Substitutions in a nanobody against helicase BlpT

Target, helicase BlpT: MEVKRKVISMEERDVIQEARTTITLLQTAFSKGFTSSPDALRFEENLDWILRVLSKAKRIDNRLLIELEKFYQTASLLIGLGGLALNEEAFQAWRAYDHWHYEVVKPQLQVYGPTVVL

Starting nanobody, numbered sequentially along the chain: DVQLVESGGGLVQPGGSLRLSCAASGFTLSDAIVGWFRQAPGKEREFIGAIFVLPPFNWYAYSEKGRFTISRDNSKNTLYLQMNSLRPEDTAVYYCAALRHGGASGGRLKYWGQGTLVTVSS

Computed backbone of the complex, before any changes:
Amino acid sequence: MEVKRKVISMEERDVIQEARTTITLLQTAFSKGFTSSPDALRFEENLDWILRVLSKAKRIDNRLLIELEKFYQTASLLIGLGGLALNEEAFQAWRAYDHWHYEVVKPQLQVYGPTVVL
Amino acid sequence: DVQLVESGGGLVQPGGSLRLSCAASGFTLSDAIVGWFRQAPGKEREFIGAIFVLPPFNWYAYSEKGRFTISRDNSKNTLYLQMNSLRPEDTAVYYCAALRHGGASGGRLKYWGQGTLVTVSS
Repeated sequence: MEVKRKVISMEERDVIQEARTTITLLQTAFSKGFTSSPDALRFEENLDWILRVLSKAKRIDNRLLIELEKFYQTASLLIGLGGLALNEEAFQAWRAYDHWHYEVVKPQLQVYGPTVVL
Repeated sequence: DVQLVESGGGLVQPGGSLRLSCAASGFTLSDAIVGWFRQAPGKEREFIGAIFVLPPFNWYAYSEKGRFTISRDNSKNTLYLQMNSLRPEDTAVYYCAALRHGGASGGRLKYWGQGTLVTVSS
């Protein structure tokens, strides 16, 4: 797959570890303000899932990109529409991940083009 | 102008089915994150589910327990919620909502429909 060979790494840059670090900071900060609302529980599960995926990943490939995009879209929905409250520390971690996601994941997903789903 | 209009609500007996529609105007559904929410009287608003375009997938709240299906019709710029095996606890105002990127500002723009009432009465 051409996406797997797209150079997103720079010398000495480990983009998978960058994602793990940022999402771990988000998880840690979110846990400090955690409530048991249904949206909060869903978000915590999504965080656990994506961190597990990242812990097993050895390289950026199509499967990892799809999982990262699913995490991003569901998190964006809960934070933006679901009214999920983020304390300041969690919000900063989310912004950092959002920027990372647009830098690393979005450009590689554009290689496939849009898919119409129904 | 951006608008979301829900329709299809009404009175239904337990075990019945309804299909809700959410017609979008002023933007293309595939350009936004769009989902279904509901709010029962005296309760907080609750996420139901969403359909995403890239990658294509559906994501549902635990509470729907496989009774609800989200679909879309691109030619009509419309999102659907098929609800089956309805129960009295499904009584609520149902909303569709969209989250869009704010363009040059970089912010996120939130849009909510007016809601459509579903009453499930035994």

Every structure and every effect on binding described here came from computation rather than experiment.

Trial 1. L99N, in CDR3, was predicted to impair binding severely. The leucine had rested against target S76, G80 and L81, whereas the asparagine variant could not be placed on the target with confidence. A polar amide probably suited this largely nonpolar patch poorly. The starting nanobody remained the working design.

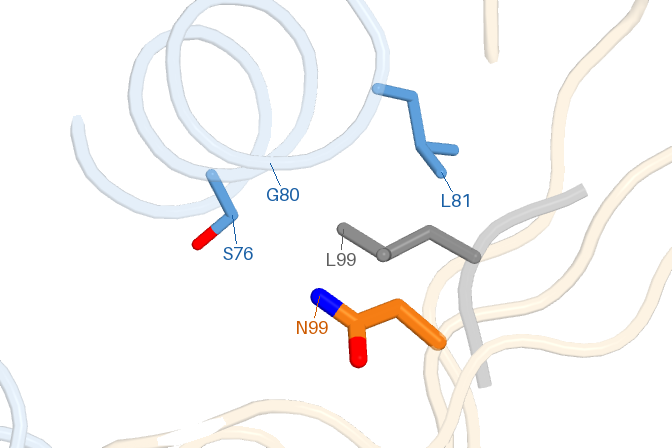
L99N beside target S76, G80 and L81, with the old side chain in gray, the new one in orange and target residues in blue. Here and below, any dashes link polar atoms that lie close in one sampled model; the description keeps to bonds found in a majority of the models.

Trial 2. F52L and F57P in CDR2, together with L99F, were expected to reduce affinity. In a shifted pose, binder L52 met target K70 and Q73 but lacked the old ring's contacts with T74 and L77. Proline at 57 gave up target K70 and T74, while binder F99 kept the leucine's partners. Lost CDR2 packing was a plausible cause, although no substitution was isolated. None was kept.

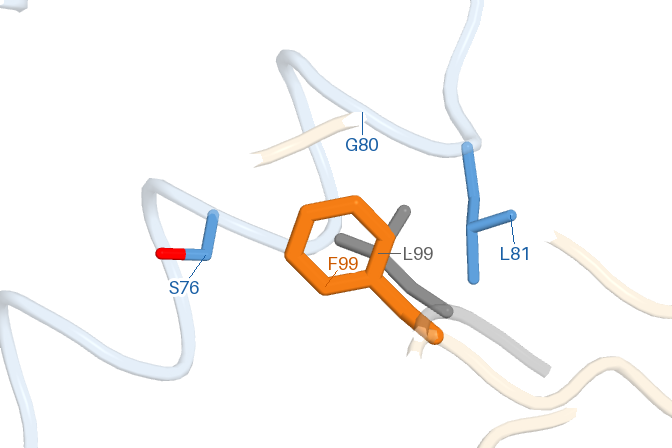
L99F with target S76, G80 and L81.

Trial 3. The CDR3 substitution H101R was predicted to improve binding. Histidine had made no consistent contact, but arginine lay against target Y102 and hydrogen-bonded to it. Binder I33 also gained packing against target Q73. The longer side chain appeared to reach a surface that histidine could not, and H101R entered the working design.

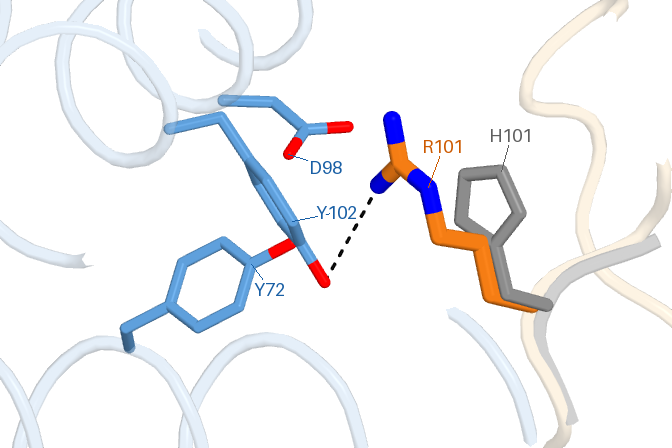
H101R with target Y72, D98 and Y102.

Trial 4. D31M, in CDR1, left predicted affinity essentially unchanged. Methionine reached target V117 where aspartate had lacked a stable partner, and binder R101 picked up target L118. Extra packing at the end of the target chain seemed to be worth little, so D31 stayed.

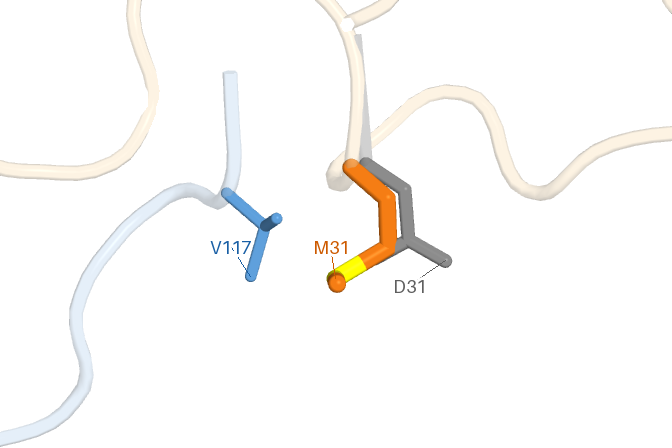
D31M with target V117.

Trial 5. With L99G in CDR3, affinity was expected to fall. Leucine's packing against target S76, G80 and L81 dwindled to a faint contact with L81. The nanobody shifted, and although its I33 gained target L81, its R101 stopped packing against target Y102 and its R108 lost a salt bridge to target D98. Alongside trial 1, this suggested that position 99 needed hydrophobic bulk. Leucine was retained.

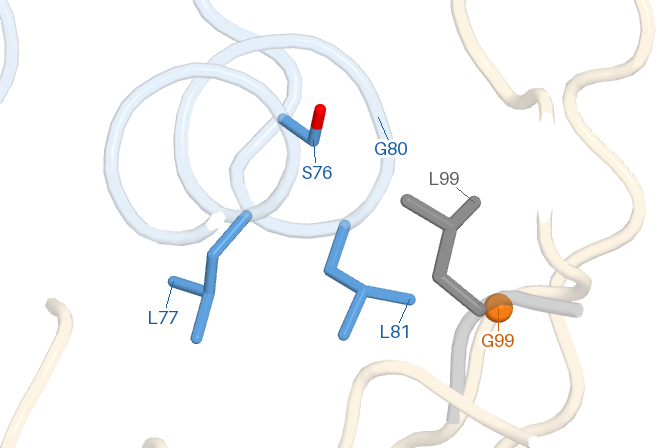
L99G with target S76, L77, G80 and L81.

Trial 6. L54S, in CDR2, was expected to enhance affinity. Serine preserved the backbone hydrogen bond to target Q73 and exchanged leucine's packing against target P114 for a hydrogen bond to the backbone of target Y112. A small hydroxyl group may have matched that exposed main chain better than a branched hydrocarbon. L54S joined H101R in the working design.

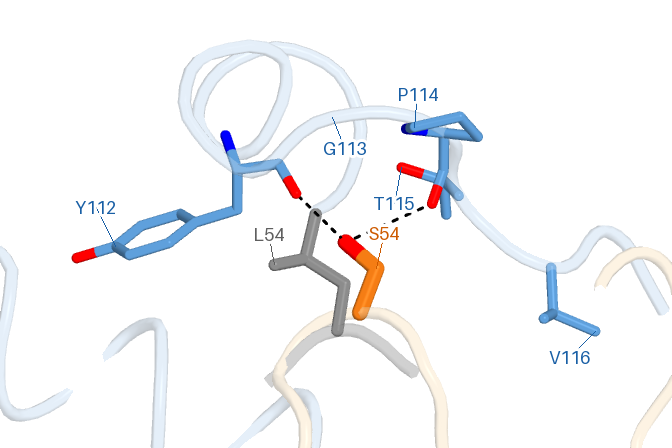
L54S with target Y112, G113, P114, T115 and V116.

Trial 7. A32Y in CDR1, W59H in CDR2 and R101K in CDR3 were together predicted to impair binding greatly. Tryptophan had covered target R42, T74 and L78, and histidine held none of them in the altered pose. Binder Y32 found no lasting partner. Binder R101, which in the working design now lay against target V117, became a lysine that only grazed target Q73. Losing the broad indole ring was a likely contributor, but its share could not be separated. The set was discarded.

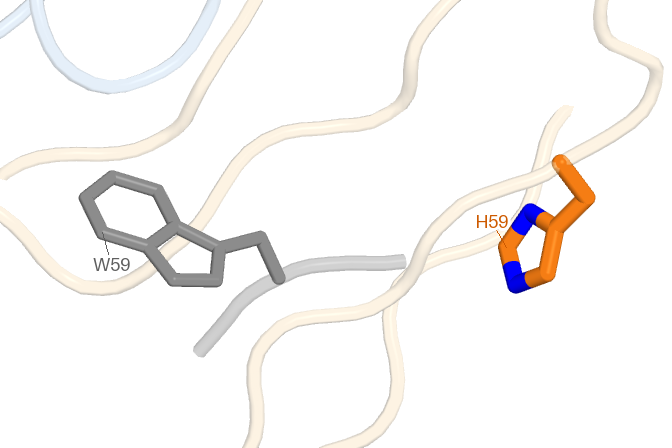
W59H, with the old binder laid onto the new pose and no target residue close enough to draw.

Trial 8. Combining W59Y in CDR2 with R101D and R108F in CDR3 was expected to reduce affinity sharply. The pose moved, though binder Y59 still hydrogen-bonded to target R42 and packed against R42, T74 and L77. Aspartate at 101 lost target V117 and scarcely reached K106. Phenylalanine at 108 leaned on target Y72 and S76, forfeiting arginine's hydrogen bonds and its salt bridge to target D98. Removing two positive charges and adding a negative one may have been costly near that acidic residue. The working design was left as it was.

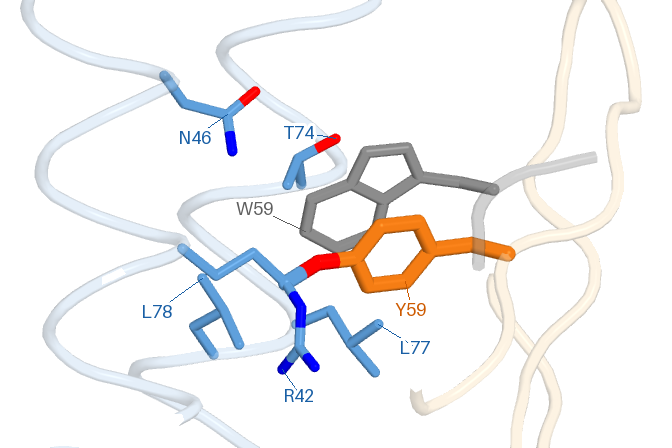
W59Y with target R42, N46, T74, L77 and L78.

Trial 9. V34T in CDR1, F52G in CDR2 and G107E in CDR3 were jointly predicted to improve binding. Neither T34 nor E107 of the binder engaged the target consistently, and glycine surrendered the ring's packing against target Q73, T74 and L77. However, the nanobody settled differently. Its A50 met target L77, and its V53 gained packing and a backbone hydrogen bond with target Q73, while framework F37 and F47 lost some contacts. Removing the ring may have let CDR2 sit closer to the target helix, but the benefit could only be assigned to the set. All three were carried forward.

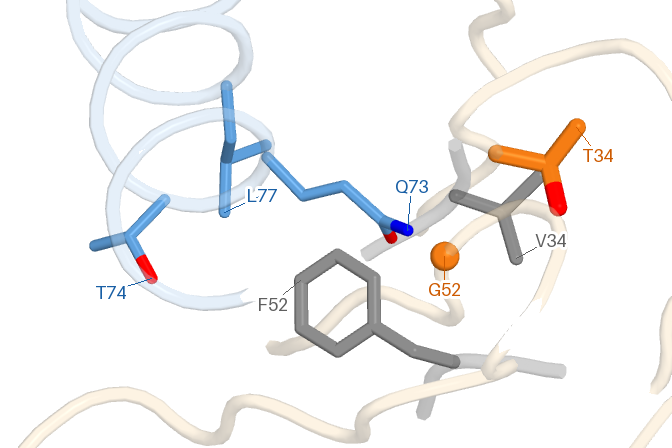
F52G and V34T with target Q73, T74 and L77.

Trial 10. A98L, in CDR3, was predicted to impair binding. Alanine and leucine both made only marginal contact with target L81, and binder K110 gained packing against that same residue. The contacts did not explain the loss. Alanine was kept.

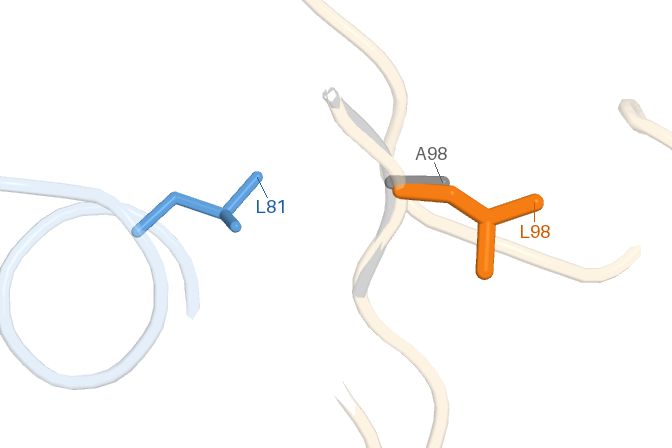
A98L with target L81.

Trial 11. For I33D in CDR1, P55S in CDR2 and S105Y in CDR3, the prediction was a large reduction in affinity. Isoleucine's packing across target Q73, S76 and L77 gave way to a hydrogen bond with S76. Serine at 55 lost proline's contacts with target I66 and V111 and its backbone bond to Q73, while position 105 stayed peripheral. The pose shifted, and binder V53 also let go of target Q73. The new polar bond probably could not make up for so much lost packing, and the set was dropped.

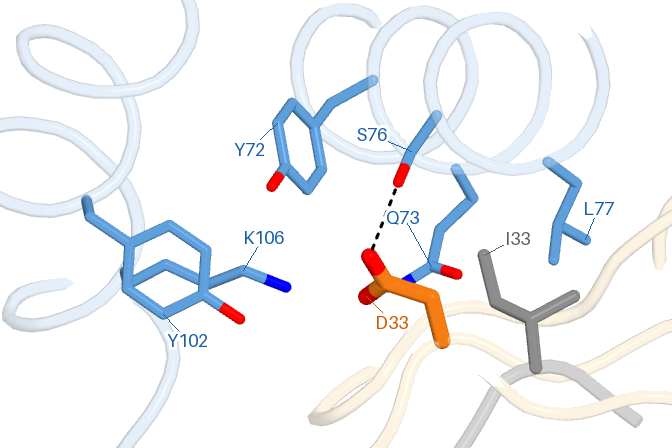
I33D with target Y72, Q73, S76, L77, Y102 and K106.

Trial 12. The CDR2 substitution F57Q was expected to reduce affinity. Phenylalanine had spanned target I66, E69, K70 and Q73, whereas glutamine held only K70, through packing and a hydrogen bond to its backbone. Nearby, binder P55 gained target E69 but lost V111 and the bond to Q73. Broad coverage of this helix face seemed more useful than an added hydrogen bond, and F57 stayed.

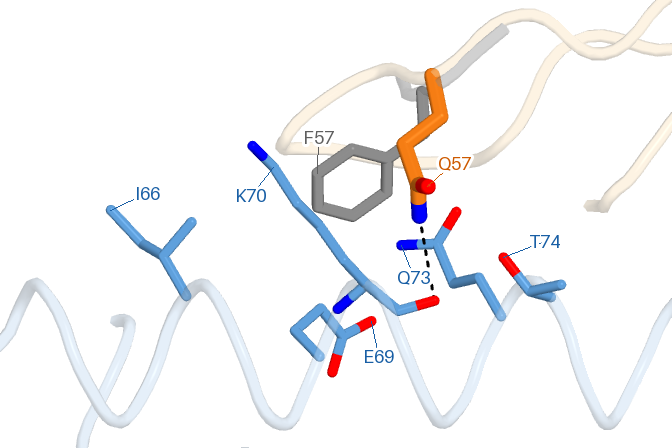
F57Q with target I66, E69, K70, Q73 and T74.

Trial 13. S105R, in CDR3, made no appreciable difference to predicted binding. Serine had just brushed target H99, and arginine did no more with target R95. The position apparently lay too far toward the rim for the added charge to matter. The substitution was not adopted.

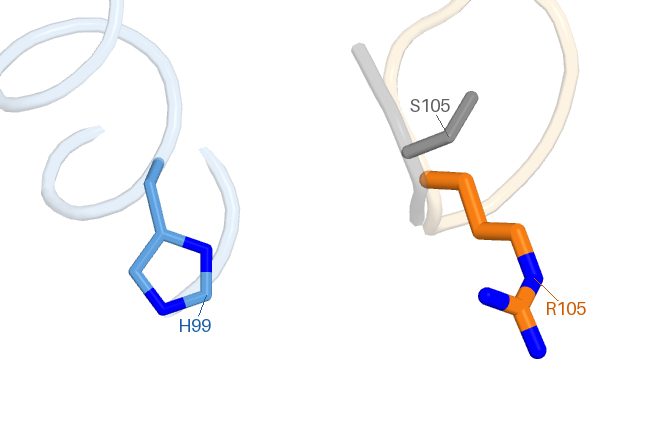
S105R with target H99.

Trial 14. P55T and F57Y in CDR2, made with R108K in CDR3, were predicted to impair binding substantially. Threonine lost proline's packing against target I66 and V111 and its backbone bond to Q73. Tyrosine retained target E69, K70 and Q73 but not I66, and binder Y62 stopped packing against target R42. Lysine gained a hydrogen bond to target Y72 and a salt bridge to D98, where binder R108 had by then held no stable contact. Those gains were presumably outweighed by the losses around CDR2, and none of the three was kept.

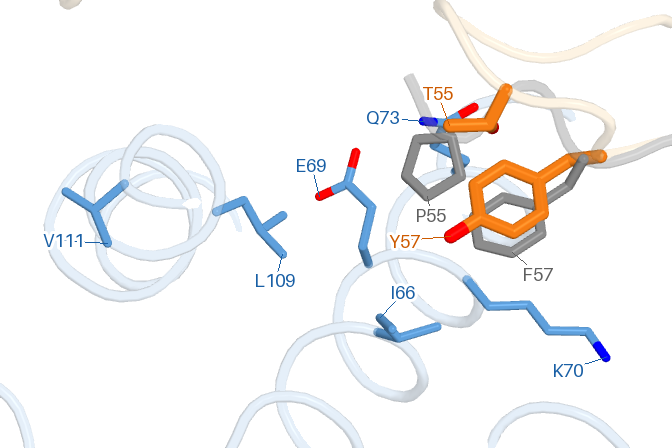
F57Y and P55T with target I66, E69, K70, Q73, L109 and V111.

Trial 15. G52T, in CDR2, was expected to reduce affinity greatly. Threonine packed against target Q73, which glycine had hardly reached. In exchange, binder V53 lost its own packing there, and binder P55 lost both its backbone bond to target Q73 and its contact with V111. This single change supported the idea that a side chain at 52 obstructed its neighbours in the current pose. Glycine remained.

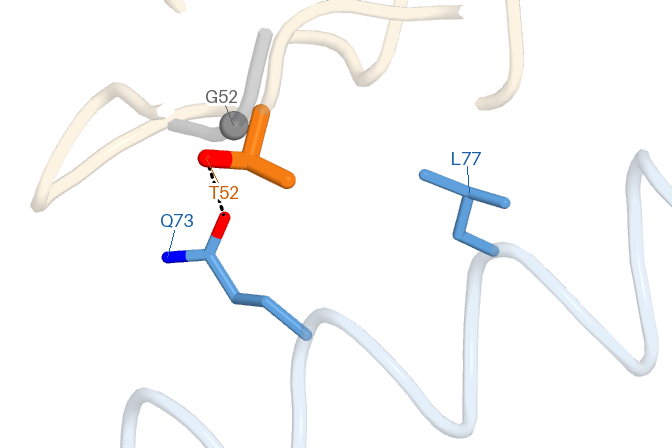
G52T with target Q73 and L77.

Trial 16. F57E, also in CDR2, was predicted to impair binding severely. Glutamate abandoned the ring's site on target I66, E69, K70 and Q73, ending up in glancing contact with P114. As the pose changed, binder P55 lost its bond to target Q73, and binder W59 switched its hydrogen bond from target T74 to Q73. Repulsion from target E69 may explain why glutamate fared worse than neutral glutamine. The working design kept F57.

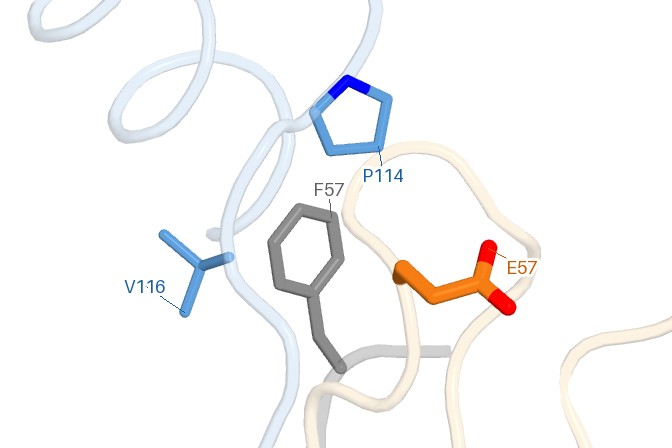
F57E with target P114 and V116, the old binder laid onto the new pose.

Trial 17. After K110R in CDR3, expected affinity was about the same. Arginine maintained lysine's packing against target G80 and added a hydrogen bond to its backbone. That bond may merely have replaced one with water. Lysine was left in place.

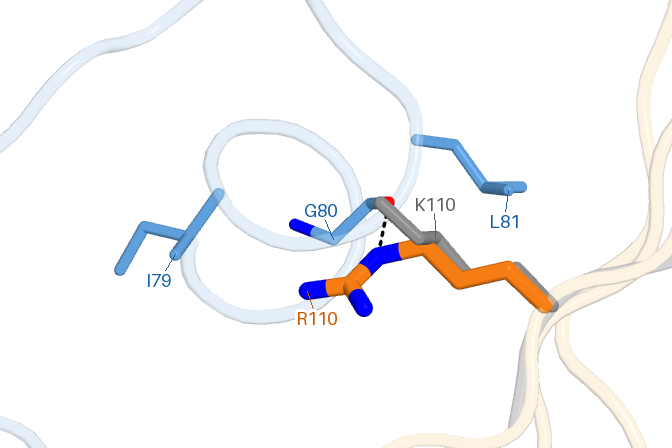
K110R with target I79, G80 and L81.

Trial 18. The CDR3 substitution S105T was predicted to be neutral for binding. Threonine skirted target R95 and H99, much as serine had skirted H99. As in trial 13, the position seemed to contribute little, and the working design did not change.

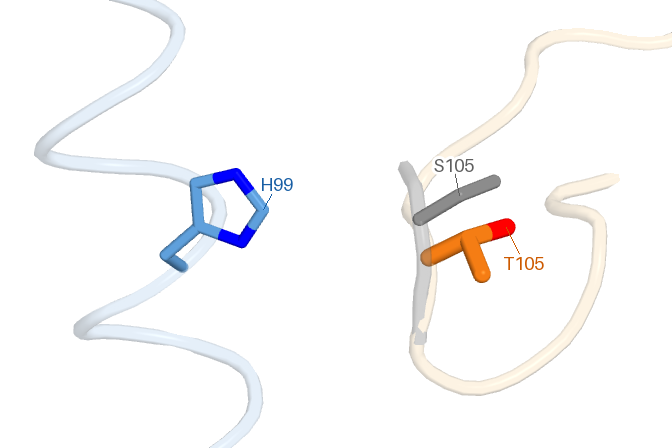
S105T with target H99.

The best design overall emerged from trial 9. It carried V34T, F52G, L54S, H101R and G107E, and was predicted to bind far better than the starting nanobody, with a confidently modelled interface.

Final nanobody: DVQLVESGGGLVQPGGSLRLSCAASGFTLSDAITGWFRQAPGKEREFIGAIGVSPPFNWYAYSEKGRFTISRDNSKNTLYLQMNSLRPEDTAVYYCAALRRGGASGERLKYWGQGTLVTVSS

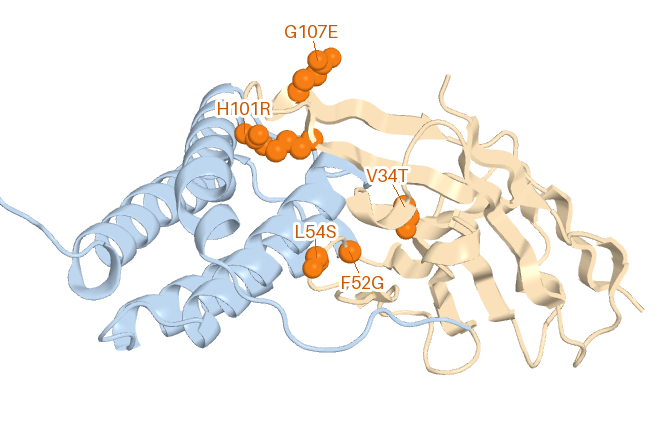
The whole final complex, with the target in pale blue, the binder in pale orange and side chains that differ from the start as orange spheres.

The predictions favored a binder that covered the target's helical face from I66 to L81 with hydrophobic and aromatic side chains. Binder I33, F47, A50 and W59 gathered around target L77, while binder F37, A97 and L99 met target L81. At the other end, binder P55 and F57 covered target I66. Single substitutions gave the clearest support for hydrophobic bulk at binder position 99, phenylalanine at 57 and glycine at 52, which apparently left room for the backbones of binder V53 and P55 to bond with target Q73. The case for binder I33, P55 and W59 rested on contacts and combined substitutions.

Around that core, the predictions favored well-placed polar groups. A long, positive arginine at binder position 101 ultimately engaged target Y72, D98 and Y102, and framework Y60 and Y62 hydrogen-bonded to target R42 and E45, respectively. Serine was preferred to leucine at binder position 54, although its bond to target Y112 was absent from the final model.

The changes to avoid in the binder, by these predictions, were asparagine or glycine at 99, glutamine or glutamate at 57, leucine at 98, and added bulk at 52 once CDR2 had repositioned. Substitutions at 31, 105 and 110 offered no clear gain, and new hydrogen bonds did not compensate for lost packing at the center of the interface.